# A nanobody against the tRNA-binding arm of valyl-tRNA synthetase

The target is a bacterial valyl-tRNA synthetase tRNA-binding arm domain-containing protein.

Target sequence: MPTGSPKQKVEELLGRRDAIKGEIKRAQAEYEKFSAQNLSVEVREAKADIARLQQRLQQIETALAKLKKYW

Starting nanobody, numbered sequentially and not by an antibody scheme: EVQLVESGGGLVRAGGSLRLSCAASLRGYDLSNVIFGWFRQDPGKEREFVAAIIWDSPVTSYPDSVKGRFTISKDNARNAVYLQMNNLKPEDTAVYYCAVLARRPGSRRVSRYWGQGTQVTVSS

All structures and binding outcomes here are predicted from models of the complex, and none is measured.

## CDR2 and the neighboring loops

The first variant combines the binder mutations V59T and R112Q and is computed to be neutral. In CDR2, Val59 rests against target Glu61. Threonine keeps that contact and adds hydrogen bonds to target Gln58 and Glu61. In CDR3, Gln112 lies against target Trp71 as the arginine does, but its hydrogen bond goes to the backbone of target Tyr70 instead of Trp71. Binder Asn33 also gains hydrogen bonds to target Arg17 and Asp18. The extra bonds bring no net benefit, so the starting design remains the template, the best design so far on which each variant is built.

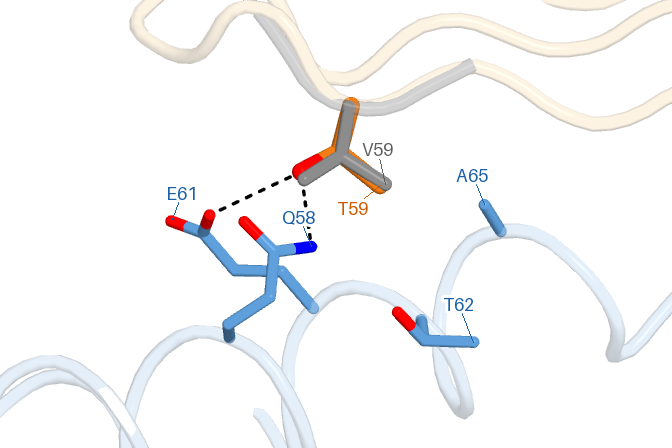
V59T beside target Gln58, Glu61, Thr62 and Ala65, with the old side chain gray, the new one orange and target residues blue. These views use one predicted model apiece and draw its polar contacts as dashes; some don't hold up in repeat predictions, and the text doesn't count them.

V59T alone is likewise expected to leave affinity about the same. Threonine resembles valine in shape, and it again keeps the packing while bonding to target Gln58 and Glu61. These bonds may only repay the cost of removing water from the polar groups. The template keeps Val59.

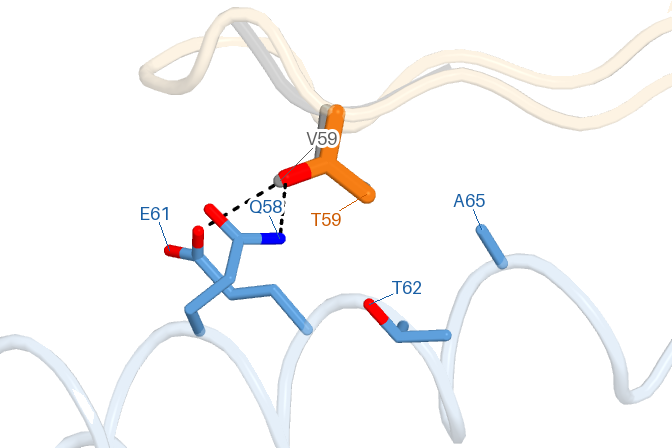
V59T as a single mutation, with target Gln58, Glu61, Thr62 and Ala65.

F36R, in CDR1, is computed to be unfavorable and is not kept. Both side chains only graze target Trp71, so the contacts do not explain the result. The phenylalanine may support the nanobody's own fold in a way that a charged residue cannot.

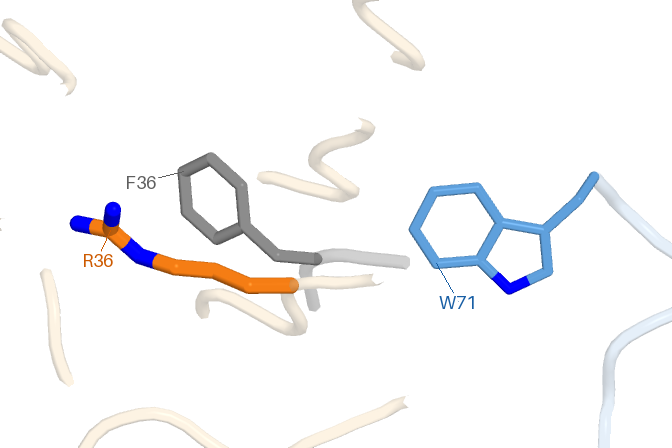
F36R with target Trp71.

No appreciable change in affinity is expected from R108V in CDR3. Arginine and valine alike scarcely reach target Glu11, so there is no salt bridge to lose. Binder Arg112 picks up a contact with target Tyr70, but the template stays as it is.

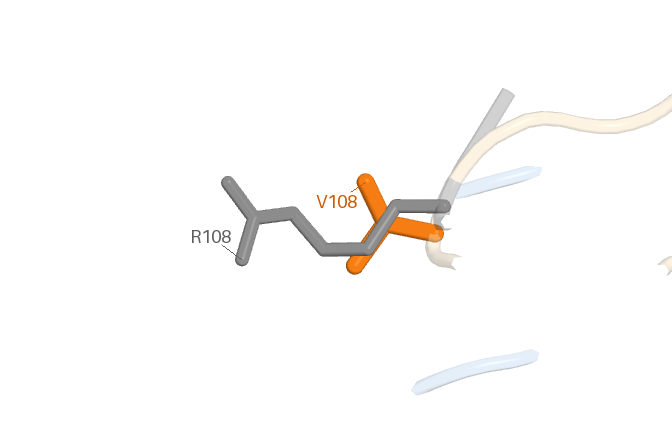
R108V, with no target residue near enough to be drawn.

## The nonpolar surface and the CDR3 contacts

Together, T60W and L101K are expected to reduce affinity sharply. In the template, Thr60 only brushes target Ala65, whereas Leu101 sits against target Trp71. The variant cannot be placed reliably on the target and is dropped. A charged lysine in a nonpolar contact is a plausible cause, although the bulky tryptophan may also contribute.

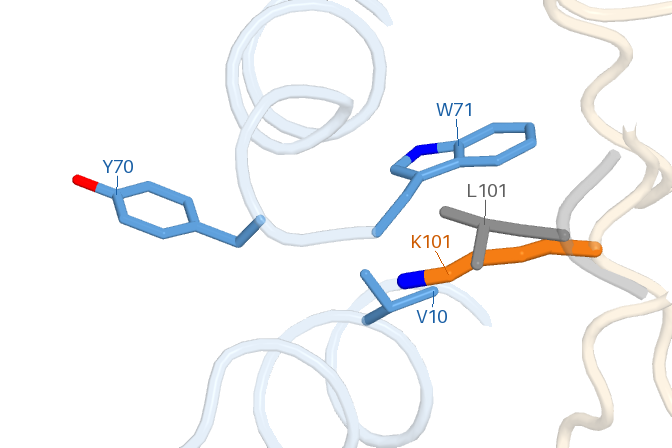
L101K with target Val10, Tyr70 and Trp71.

The CDR2 mutation I54T is computed to be strongly unfavorable. Binder Ile54 lies against Glu61 and Leu64 on a target helix, and with threonine the model finds no dependable binding arrangement. Both side chains branch at the beta carbon, but threonine is smaller and polar, which suggests that this site needs more hydrocarbon surface. The template retains Ile54.

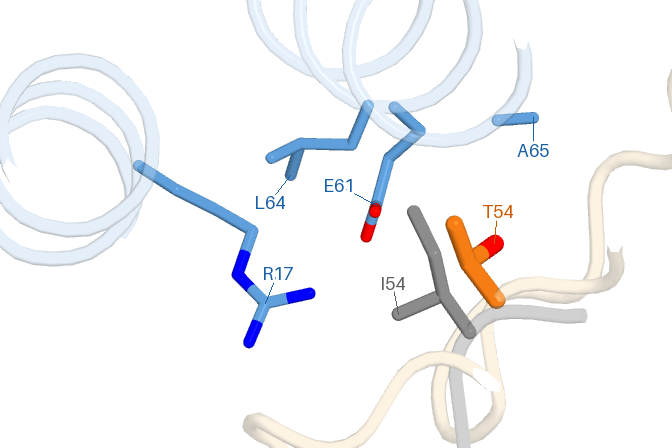
I54T with target Arg17, Glu61, Leu64 and Ala65.

L101I is expected to enhance affinity, and this variant becomes the template. Where leucine contacts target Trp71, isoleucine reaches both Tyr70 and Trp71. Moving the branch point without changing size or polarity appears to improve the fit to this aromatic pair. Binder Arg112 also gains contact with target Tyr70, and binder Asn33 forms hydrogen bonds to target Arg17 and Asp18. Those secondary contacts also appear in earlier neutral variants, so the isoleucine's own packing is the likelier explanation.

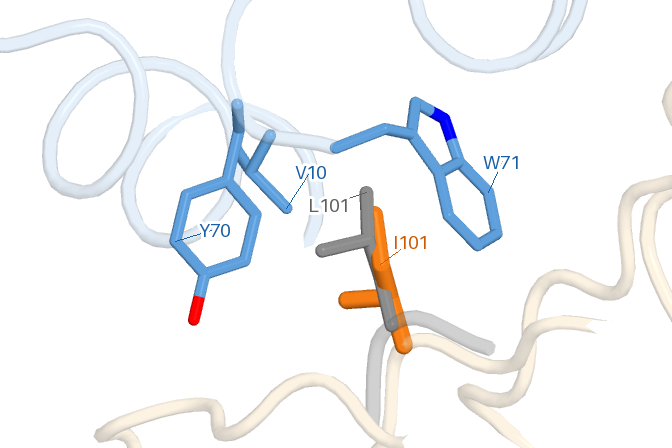
L101I with target Val10, Tyr70 and Trp71.

R103W, also in CDR3, is computed to be highly unfavorable. Binder Arg103 does two jobs, lying along target Leu14 and forming a salt bridge with target Asp18. Tryptophan preserves only the first. Binder Asn33 also loses its contact with target Leu14 and its bonds to Arg17 and Asp18. The patch seems to need a flexible, positively charged side chain, and Arg103 stays.

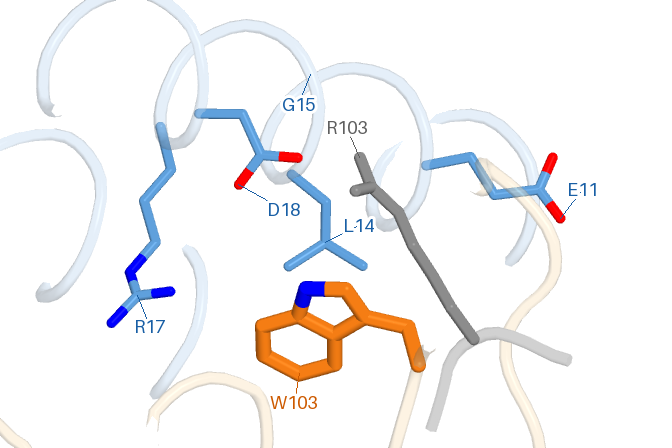
R103W with target Glu11, Leu14, Gly15, Arg17 and Asp18.

The variant carrying G37I and T60M is expected to reduce affinity. Binder Ile37 presses against target Trp71, which the glycine hardly meets, while Met60 gives up the threonine's faint contact with target Ala65. Binder Arg47 and Phe49 now engage target Trp71 too, but binder Ala99 loses touch with it and Arg112 loses its bond to that residue's backbone. A like-charge approach between binder Arg104 and target Lys7 also disappears. Added bulk may displace an already well-seated tryptophan, though the two mutations cannot be judged separately. Neither is carried forward.

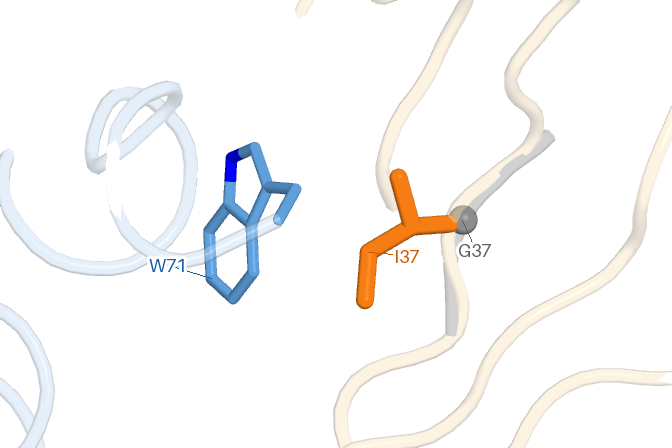
G37I with target Trp71.

## Around target Glu61 and Trp71

V59Y is expected to reduce affinity greatly and is discarded. Tyrosine contacts target Glu61 just as valine does, and a potentially repulsive approach between binder Asp56 and that glutamate goes away, so the contacts offer no clear cause. Since threonine is tolerated here, the position may accept a small polar group more readily than a large ring.

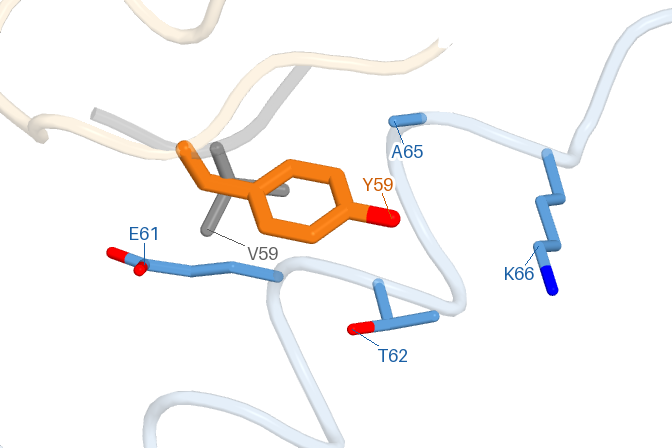
V59Y with target Glu61, Thr62, Ala65 and Lys66.

In CDR1, I35P is computed to be severely unfavorable. Binder Ile35 spans target Leu64 and Trp71, whereas the proline variant has no well-defined position on the target. Proline has less reach, restricts the backbone and lacks an amide hydrogen, so it could disturb both the contact and the local fold. Ile35 is retained.

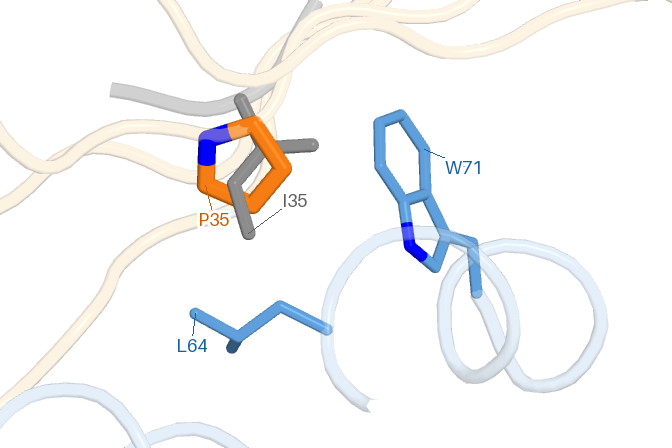
I35P with target Leu64 and Trp71.

S57R is computed to be neither favorable nor unfavorable. Binder Ser57 forms a hydrogen bond to target Glu61. Arginine makes a salt bridge there and lies against target Leu57 and Glu61, but it also brings its positive charge close to target Arg17. Attraction and repulsion may roughly cancel, and the template keeps serine.

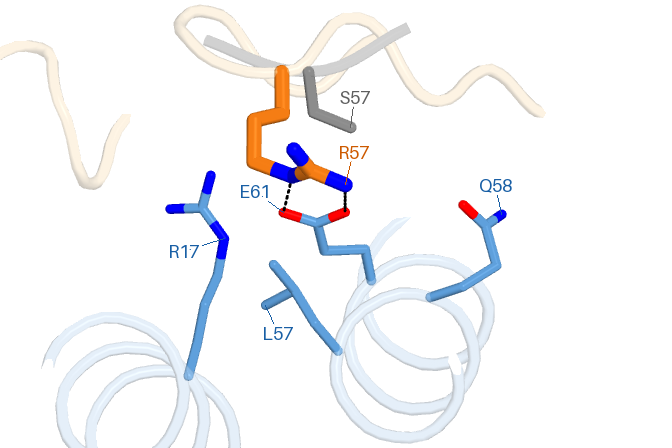
S57R with target Arg17, Leu57, Gln58 and Glu61.

Reduced affinity is expected for V100F in CDR3, so it is not adopted. Neither valine nor phenylalanine makes more than glancing contact with target Trp71, leaving the loss unexplained at the interface. The larger ring might crowd the nanobody's own loops.

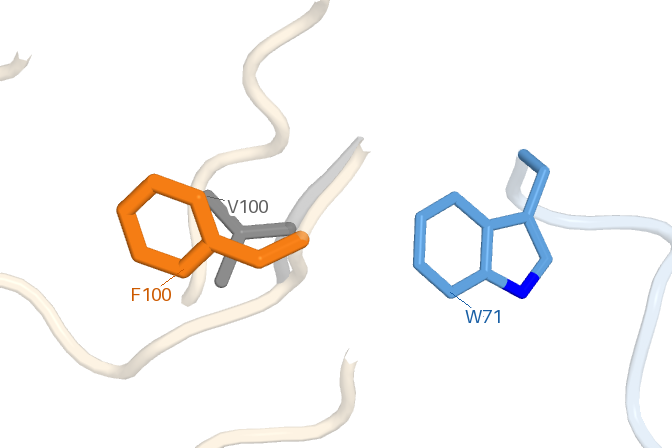
V100F with target Trp71.

## The loops facing the target helices

The pair V34A and I54L is computed to be favorable, and both mutations enter the template. Binder position 34 has no lasting target contact before or after. At position 54, packing shifts from target Glu61 and Leu64 to Glu61 and Ala65. Binder Asp56 loses a salt bridge with target Arg17, but like-charge approaches also disappear between binder Asp56 and target Glu61, and between binder Arg104 and target Lys7. Leucine preserves the nonpolar bulk that threonine lacks, which may be why it fits, but the gain cannot be assigned to either mutation alone.

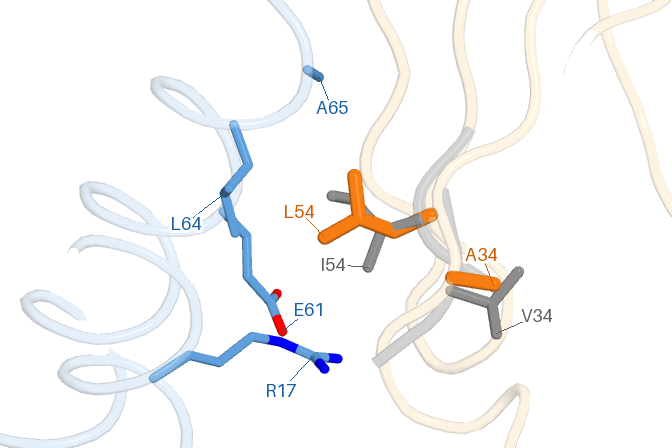
I54L and V34A with target Arg17, Glu61, Leu64 and Ala65.

N33S is expected to enhance affinity and is carried forward. Binder Asn33 rests on target Leu14, while the shorter serine only skims Leu14 and Arg17. The binder also loses the backbone hydrogen bond from Ser32 to target Arg17, the contact of Ile35 with target Trp71, and the bond from Arg112 to that tryptophan's backbone. These losses do not account for an improvement. One possibility is that a smaller residue lets CDR1 settle with less strain.

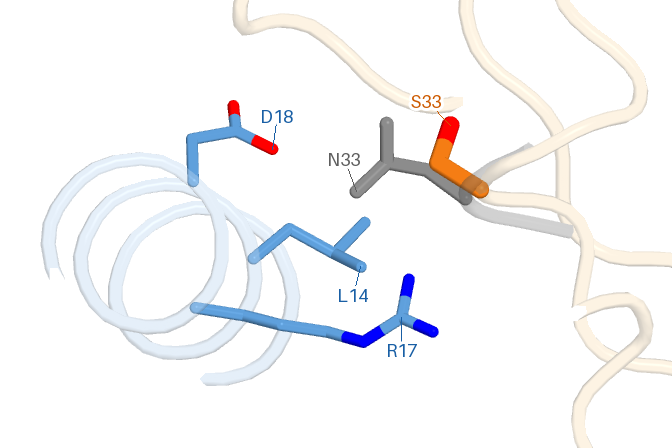
N33S with target Leu14, Arg17 and Asp18.

Combining L54F with V110D is computed to be strongly unfavorable. In the current template, Leu54 contacts target Glu61, Leu64 and Ala65. Binder Val110 nestles against target Lys7, Glu11 and Tyr70, with a hydrogen bond from its backbone to Glu11. The variant yields no trustworthy model of the complex and is set aside. Phenylalanine may be too large for its site, aspartate may be repelled by target Glu11, or both effects may apply.

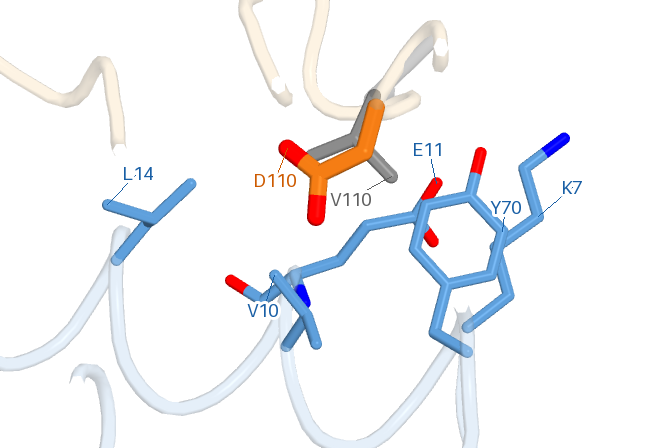
V110D laid onto the earlier design's pose, with target Lys7, Val10, Glu11, Leu14 and Tyr70.

## The interface as a whole

The best design carries N33S, V34A, I54L and L101I. Together these mutations are expected to enhance affinity greatly over the start, and the interface is modeled with confidence.

Final sequence: EVQLVESGGGLVRAGGSLRLSCAASLRGYDLSSAIFGWFRQDPGKEREFVAAILWDSPVTSYPDSVKGRFTISKDNARNAVYLQMNNLKPEDTAVYYCAVIARRPGSRRVSRYWGQGTQVTVSS

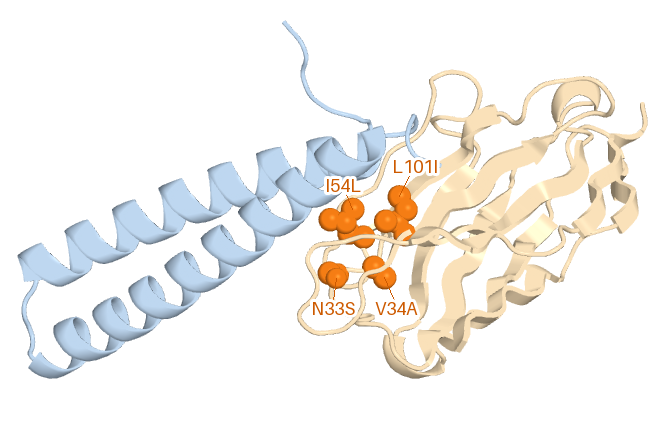
The final complex, with the target pale blue, the binder pale orange and side chains that differ from the start as orange spheres.

The predictions favor a binder that surrounds target Trp71 with largely nonpolar side chains, here Phe39, Ala99, Ile101 and Trp114. Isoleucine is preferred to leucine at binder position 101, where it also reaches target Tyr70. Binder Arg47 and Arg112 add hydrogen bonds to the backbone of this aromatic pair.

Along target Glu61, Leu64 and Ala65, the models favor aliphatic side chains of moderate size, supplied by binder Ile35, Leu54 and Val59. On the helix bearing target Glu11, Leu14 and Asp18, they favor keeping binder Arg103 for its salt bridge and Val110 for its packing and backbone bond, with a small serine at position 33.

Binder changes predicted to be worth avoiding are proline at 35, arginine at 36, threonine at 54, and aromatic rings at 59, 100 or 103. Charges at 101 or 110 and added bulk at 37, 54 or 60 are also suspect, though they appear only in paired mutations. Extra polar contacts from positions 57 and 59 bring no computed gain, which suggests that close fit matters more on that surface than additional bonds.